# Fitting an antibody to glycine cleavage system H protein

The target is glycine cleavage system H protein from unclassified Nitrosomonadales: MRTINELKFSQDHVWLAHIDSNKYHLGITDFAQDLLGDIVFVDIKLNVAIPPNSPLGIIESVKTASDIVSPANIKVIGLNPLIEKSPETINDKPYETWICEITLDSDVEIDNLLNYEHYLDLIKE

The starting binder is an antibody Fv: VH: EVQLQQSGAELVRPGALVKLSCKASGFTLTDRAIHWVKQRPEQGLEWIGWIAPRFGKTIYDPRFRGKASITADTSSNTAYLQLSSLTSEDAAVYYCATGPGGRAFLIGYWGQGTTLTVSA VL: DIQMTQSPSSLFASLGGKVTITCKASQDISRFLAWFQHKPGKGPRLLIHYASTLQPGIPSRFSGSGSGRDYSFSISNLEPEDIATYYCLQSHEGRTFGGGTKLEIK

Backbone model:
Amino acid sequence: MRTINELKFSQDHVWLAHIDSNKYHLGITDFAQDLLGDIVFVDIKLNVAIPPNSPLGIIESVKTASDIVSPANIKVIGLNPLIEKSPETINDKPYETWICEITLDSDVEIDNLLNYEHYLDLIKE
Amino acid sequence: EVQLQQSGAELVRPGALVKLSCKASGFTLTDRAIHWVKQRPEQGLEWIGWIAPRFGKTIYDPRFRGKASITADTSSNTAYLQLSSLTSEDAAVYYCATGPGGRAFLIGYWGQGTTLTVSA
Amino acid sequence: DIQMTQSPSSLFASLGGKVTITCKASQDISRFLAWFQHKPGKGPRLLIHYASTLQPGIPSRFSGSGSGRDYSFSISNLEPEDIATYYCLQSHEGRTFGGGTKLEIK
Repeated sequence: MRTINELKFSQDHVWLAHIDSNKYHLGITDFAQDLLGDIVFVDIKLNVAIPPNSPLGIIESVKTASDIVSPANIKVIGLNPLIEKSPETINDKPYETWICEITLDSDVEIDNLLNYEHYLDLIKE
Repeated sequence: EVQLQQSGAELVRPGALVKLSCKASGFTLTDRAIHWVKQRPEQGLEWIGWIAPRFGKTIYDPRFRGKASITADTSSNTAYLQLSSLTSEDAAVYYCATGPGGRAFLIGYWGQGTTLTVSA
Repeated sequence: DIQMTQSPSSLFASLGGKVTITCKASQDISRFLAWFQHKPGKGPRLLIHYASTLQPGIPSRFSGSGSGRDYSFSISNLEPEDIATYYCLQSHEGRTFGGGTKLEIK
């Protein structure tokens, strides 16, 4: 079981969890899922390189549609099959329900991301 | 083939209540959002709201809160639009619509429309 | 609520010509904007979504562009079947149609 203190966070409410080698799981934060409301659809760009601050996909709730913004130079290599069947699981368990599996160009890119405590300071404002 | 078959034309009196239906075929209603849209010739298209039947959630445009009620019956694969306290301003063509594969922001498949006439 | 201002309300154009229709949102809608064709007696037809993505089966003479608050829709090489009313729809927060543009061809 991965703890929230092992995650890295972006200013755009995305989290990364290290899996092995250069592979990570990517999801959205509890704060993000709460703002969105009940999630009904996720569409992710597969097998293309995505620079930081660019959309890697779209997430849609009953209330709104929003871009999922990449936190680094990544490539999306797989979508979580659970998301295709049950995207609402993101609302229930946002830190367990990863959206996609990615590769990072370099591990140095995660050094600039926030830990959980710094992320909490970000969303207080 | 995705199809939305709407109920036939309605003629109703002011102050009455009406319930319009939208039967889906070619997909299961729980897999997609169903939108309702009002069309008057001089007013164009107005989005009323949508239902996400899987979650039992319904969202309305503020102009239709208290006027419209959107429901779904998954056993009959049918969505409904109920309009209450009818006035001449409610006389319109009403469309139901849905998107491909659970993409709620894409309203690509439309029913044929139901004409509602409100007579004194 | 997001307001959509669509211009012009009506157009006259010649066969083989080109027309451009615009929609301006009251706030940034992040390209969550679609364009529809509506003919009497039929349900609307989705032409373009996400500002510029053409729906399958729609001819390439239809195009869309824009970002932020400002969006454009164009039809080139106009044909008689293009006589219709055209609407934009924002889907960023809620759903708001533009006022429509009635296209007539002379």

The site is a patch of short strands and loops. The target's Val40, Phe41, Ile58, Val62 and Ala65 offer nonpolar surface, while Asp38, Asp43, Glu60 and Asp67 add negative charge. In the starting design, CDR-H2 reaches Asp38, Val40, Val62, Lys85 and Glu88, and CDR-H3 lies across Phe41, Asp43, Ile58 and Glu60. The light chain meets Ile58, Glu60 and the stretch from Thr64 to Asp67.

Antibody residues are marked VH or VL and numbered sequentially along each chain, and unmarked residues belong to the target. Every structure and binding outcome here comes from computation, not experiment.

## CDR-L1 and the heavy-chain loops

What does VL Phe32→Met do in CDR-L1?

Prediction: The mutant is predicted to bind worse than the starting design. The phenylalanine ring rests against Ile58, Ala65 and Ser66, and a flexible methionine may cover that surface less well. The model cannot place the mutant reliably, so its contacts are unknown.

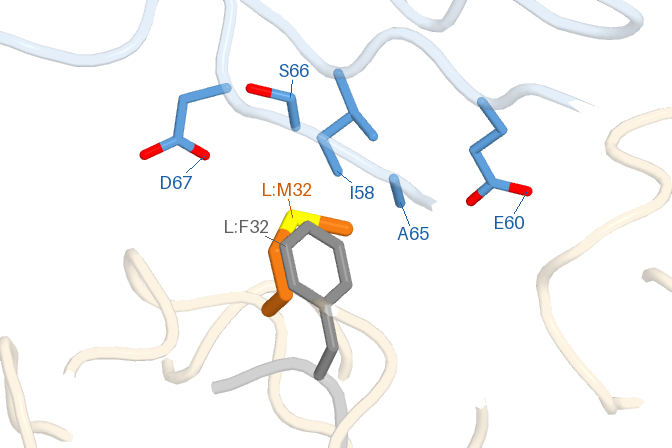
VL Phe32→Met near Ile58, Ala65 and Ser66, with the old side chain in gray, the new one in orange and target residues in blue. The close-ups each come from a single predicted structure, whose polar contacts are dashed; the description keeps to bonds found in a majority of the models.

How does the heavy chain take two tyrosines, VH Arg54→Tyr + VH Gly102→Tyr?

Prediction: This pair comes out behind the start. In CDR-H2, VH Arg54 lies against Lys85 and hydrogen-bonds to its backbone, while VH Gly102 in CDR-H3 only grazes Val40 and Phe41. Losing the arginine's bond or crowding the glycine's space could each hurt, but the mutant's structure is too uncertain to say.

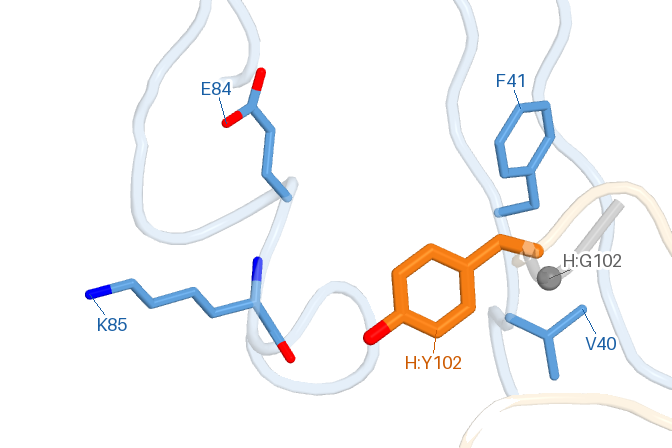
VH Gly102→Tyr, overlaid on the earlier design's pose, with Val40, Phe41, Glu84 and Lys85.

What about leucine in CDR-L1, VL Phe32→Leu?

Prediction: By the model, this mutant is less likely to bind, and the start remains the running best. No dependable binding geometry emerges. Leucine and methionine are both hydrophobic, which suggests that the surface around Ile58 and Ala65 favors the size or flatness of a ring.

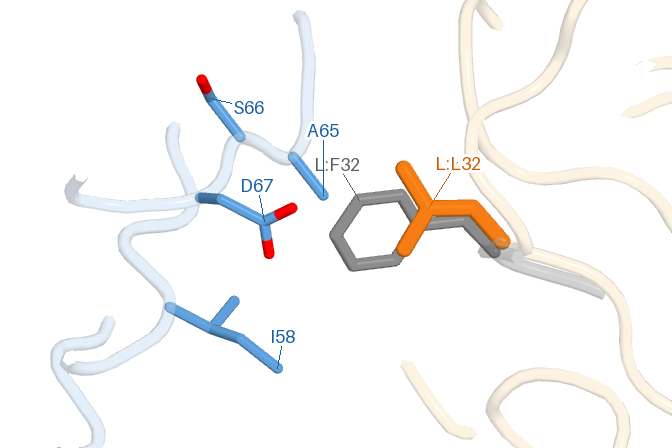
VL Phe32→Leu, overlaid on the earlier design's pose, beside Ile58, Ala65, Ser66 and Asp67.

## CDR-H3 and CDR-L3 against the strands

What happens with VH Arg103→Leu + VL His92→Lys?

Prediction: The mutant comes out ahead and becomes the running best. In CDR-H3, leucine still touches Asp43 but gives up arginine's salt bridge to it and the contact with Phe41. In CDR-L3, lysine preserves histidine's hydrogen bonds to Thr64 and Ala65, all involving backbone atoms. These contacts do not explain the gain, and the pair leaves each mutation's share open.

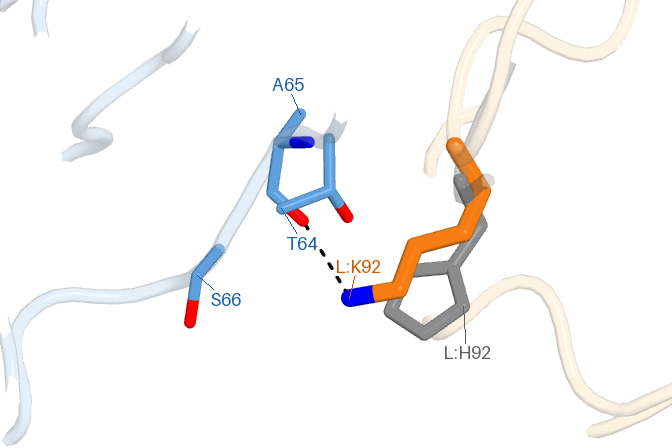
VL His92→Lys beside Thr64, Ala65 and Ser66.

In the same two loops, how does VH Phe105→Leu + VL Ser91→Tyr fare?

Prediction: It is predicted to bind better, and both mutations are kept. VH Leu105 retains the backbone hydrogen bond to Glu60 but sits against Val40, whereas the phenylalanine lay on Ile58 and Glu60. VL Tyr91, like the serine, only brushes Ala65.

The neighbors adjust too. VH Leu103 moves from Asp43 to Val40, and VL Lys92 gains a hydrogen bond to Ser66. VH Trp50 loses contact with Val40, and VL Arg95 loses its salt bridge to Glu60. The benefit may come from the loops settling differently, though neither mutation can be credited alone.

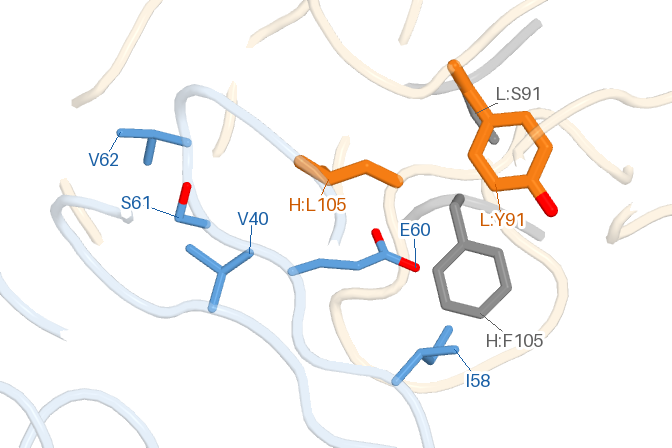
VH Phe105→Leu + VL Ser91→Tyr with Val40, Ile58, Glu60, Ser61 and Val62.

What does a proline in CDR-H3, VH Ala104→Pro, change?

Prediction: Binding becomes more likely, by the model, and the proline joins the running best. It leans on Phe41 just as alanine did. VH Leu105 gains packing against Glu60, while VH Leu103 leaves Val40 and VH Phe55 leaves Glu88. Proline restricts backbone motion, so it may hold the loop in a shape that suits this surface.

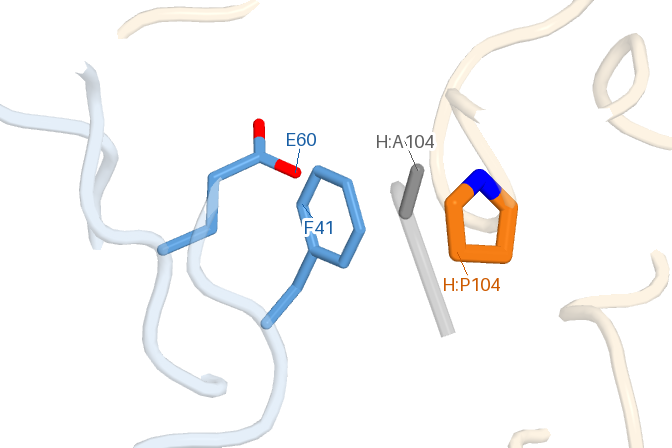
VH Ala104→Pro near Phe41 and Glu60.

## The light-chain loops along Lys63 to Asp67

What follows from smaller side chains in CDR-L1 and CDR-L2, VL Phe32→Val + VL Tyr50→Ser?

Prediction: The mutant falls far behind the running best. Before the change, VL Phe32 spans Ile58, Ala65, Ser66 and Asp67, and VL Tyr50 hydrogen-bonds to Asp67. Valine offers less surface, and serine's hydroxyl probably cannot reach as far as tyrosine's. That remains an inference, because the mutant has no trustworthy modelled position.

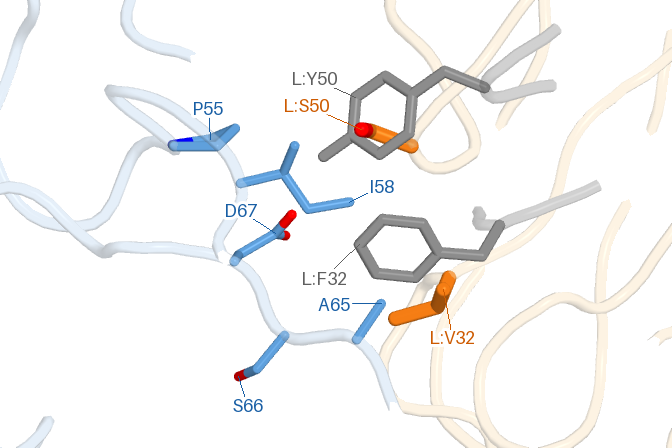
VL Phe32→Val + VL Tyr50→Ser with Pro55, Ile58, Ala65, Ser66 and Asp67.

How about VL Ser30→His + VL Glu93→Lys, in CDR-L1 and CDR-L3?

Prediction: This pair is predicted to bind far worse and is dropped. Histidine, like serine, only skims Asp67. VL Glu93 rested on Thr64, but its replacement merely grazes Lys63, although VL Lys92 adds a hydrogen bond to Thor64. Turning a negative charge positive beside Lys63 plausibly causes repulsion, even on a mostly acidic site, but the histidine may contribute too.

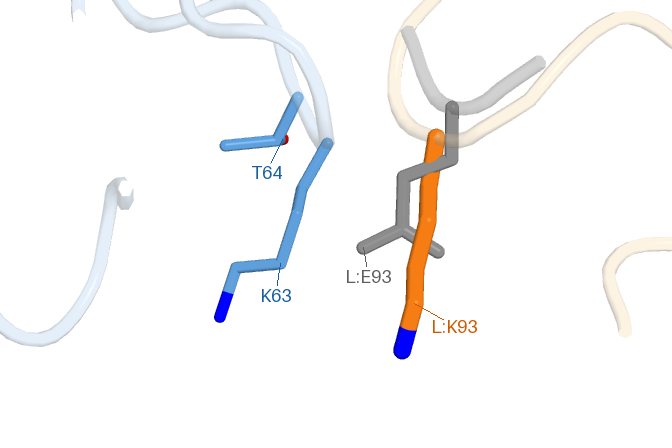
VL Glu93→Lys beside Lys63 and Thr64.

## CDR-H3 near Phe41, with its light-chain neighbors

Where does VH Gly102→Leu + VL Lys92→Arg land?

Prediction: It is far less likely to bind, by the model, so the running best stands. Leucine makes only the glancing contact with Phe41 that glycine did. Arginine keeps the hydrogen bonds to Thr64 and Ala65 but loses the one to Ser66. That loss may matter, as may the flexibility of VH Gly102, since both mutants that replace it fall behind.

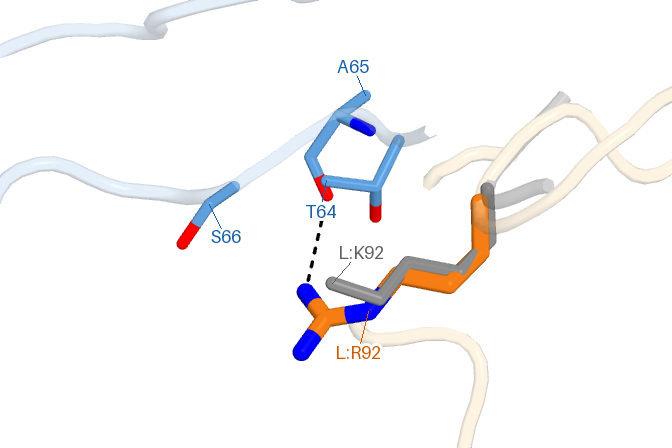
VL Lys92→Arg with Thr64, Ala65 and Ser66.

What comes of VH Leu103→Arg + VL Ser30→Gly, which returns the starting arginine to CDR-H3?

Prediction: The pair comes out ahead, and both mutations carry forward. VH Leu103 has no lasting target contact by this stage, whereas arginine lies against Phe41 and forms a salt bridge with Glu60. VL Gly30 gives up serine's faint touch on Asp67.

The starting arginine paired with Asp43, so the same residue finds a different partner in the altered loop. Its long, positively charged side chain seems well suited to an aromatic ring beside an acid, though the glycine may share the credit.

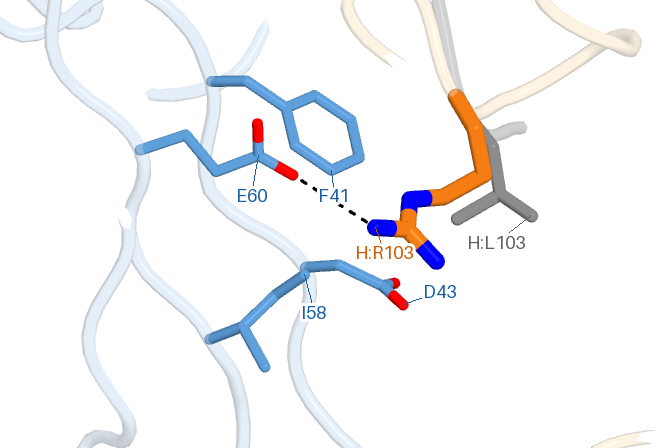
VH Leu103→Arg among Phe41, Asp43, Ile58 and Glu60.

## Around Val62 to Ser66

What is the effect of VH Asp31→Ile + VL Gly94→Leu, in CDR-H1 and CDR-L3?

Prediction: The mutant is predicted to bind worse than the running best. Neither residue at VH position 31 holds a target contact. VL Leu94 packs against Lys63 and adds a hydrogen bond between their backbones, where glycine hardly reached. VH Trp50 gains a hydrogen bond to the backbone of Val62, and VH Ile59 settles against that residue.

Meanwhile, VH Arg103 switches its salt bridge from Glu60 to Asp43, which may offset those gains. Added contacts do not guarantee a better prediction.

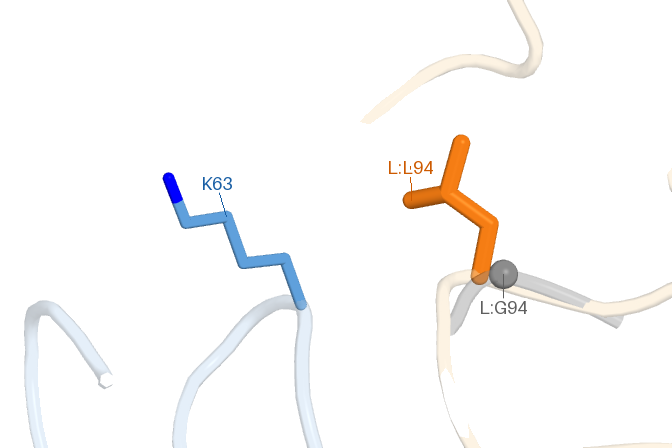
VL Gly94→Leu next to Lys63.

How does VH Ile59→Leu play out in CDR-H2?

Prediction: The result is about level, so the running best keeps isoleucine. Both side chains touch Val62 only lightly, which probably leaves little to distinguish two hydrophobic residues of equal size.

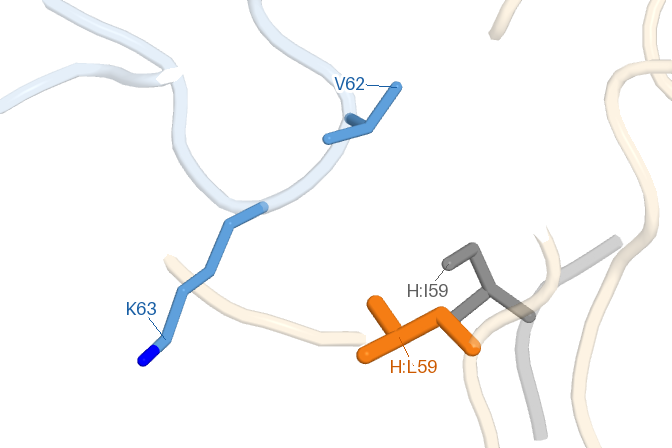
VH Ile59→Leu near Val62 and Lys63.

What if CDR-L3 takes its original histidine, VL Lys92→His?

Prediction: The reversal comes out behind, and lysine stays. Histidine maintains the hydrogen bonds to Ala65 but lacks the one to Ser66, and VH Leu105 loses its packing on Glu60. This single mutation isolates a preference for lysine in the current design, perhaps because its flexible chain can bring an amino group to Ser66.

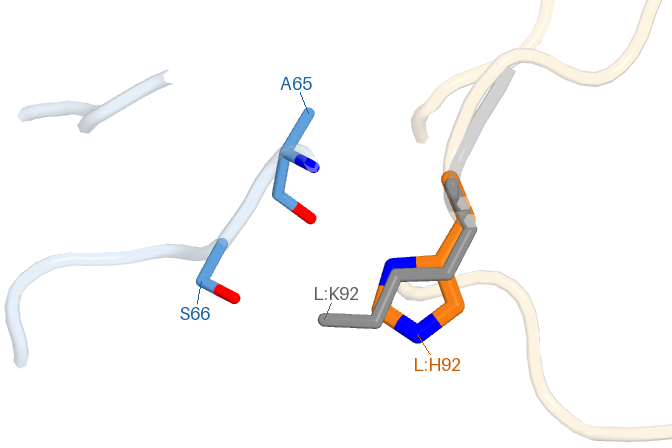
VL Lys92→His beside Ala65 and Ser66.

How do the adjacent mutations VL Lys92→Arg + VL Glu93→Tyr compare?

Prediction: By the model, this mutant is less likely to bind than the running best. Arginine retains the backbone-to-backbone bond with Ala65 but loses lysine's other bonds to Ala65 and Ser66. Tyrosine rests on Thr64, whereas the glutamate by now only brushes Lys63. The new packing may be too little to repay the lost hydrogen bonds.

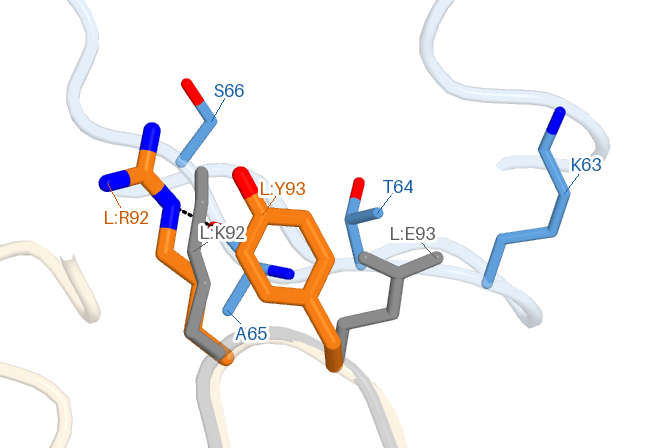
VL Lys92→Arg + VL Glu93→Tyr with Lys63, Thr64, Ala65 and Ser66.

## The whole interface

The best design overall is: VH: EVQLQQSGAELVRPGALVKLSCKASGFTLTDRAIHWVKQRPEQGLEWIGWIAPRFGKTIYDPRFRGKASITADTSSNTAYLQLSSLTSEDAAVYYCATGPGGRPLLIGYWGQGTTLTVSA VL: DIQMTQSPSSLFASLGGKVTITCKASQDIGRFLAWFQHKPGKGPRLLIHYASTLQPGIPSRFSGSGSGRDYSFSISNLEPEDIATYYCLQYKEGRTFGGGTKLEIK

It carries VH Ala104→Pro + VH Phe105→Leu + VL Ser30→Gly + VL Ser91→Tyr + VL His92→Lys, with VH Arg103 restored. It is predicted to bind far better than the start, and the model is confident in its interface.

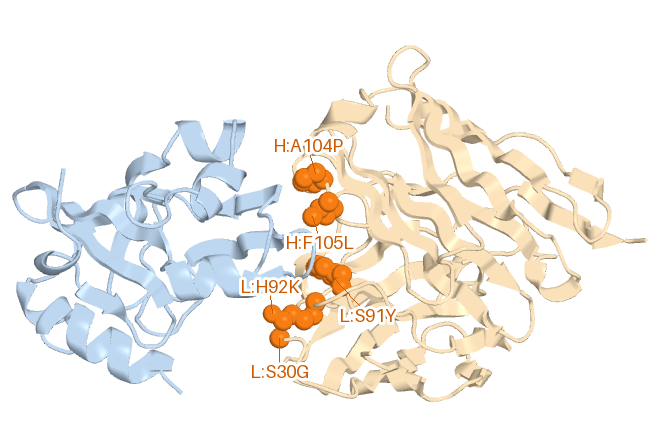
The final complex, with the target in pale blue, the antibody in pale orange and side chains that differ from the start as orange spheres.

On the light chain, the predictions favor an aromatic ring at VL position 32, covering Ile58 and Ala65 to Asp67, and lysine at VL position 92, bonding to Ala65 and Ser66. Single mutations support both choices. VL Tyr50 adds a ring against Ile58 and a hydrogen bond to Asp67.

In CDR-H3, they favor a rigid VH Pro104 against Phe41. Paired mutations also support a positive VH Arg103 reaching Glu60 and an aliphatic VH Leu105 on Val40. CDR-H2 keeps its original side chains: the aromatic VH Trp50 and VH Phe55 cover Val62 and Val40, VH Lys57 pairs with Asp38, and VH Arg54 bonds to the backbone of Lys85.

The predictions argue against shrinking the light-chain aromatics or giving up the Ser66 hydrogen bond. On the less certain evidence of paired mutations, they also disfavor bulk at VH position 102 or VL position 94, and a positive charge at VL position 93 beside Lys63.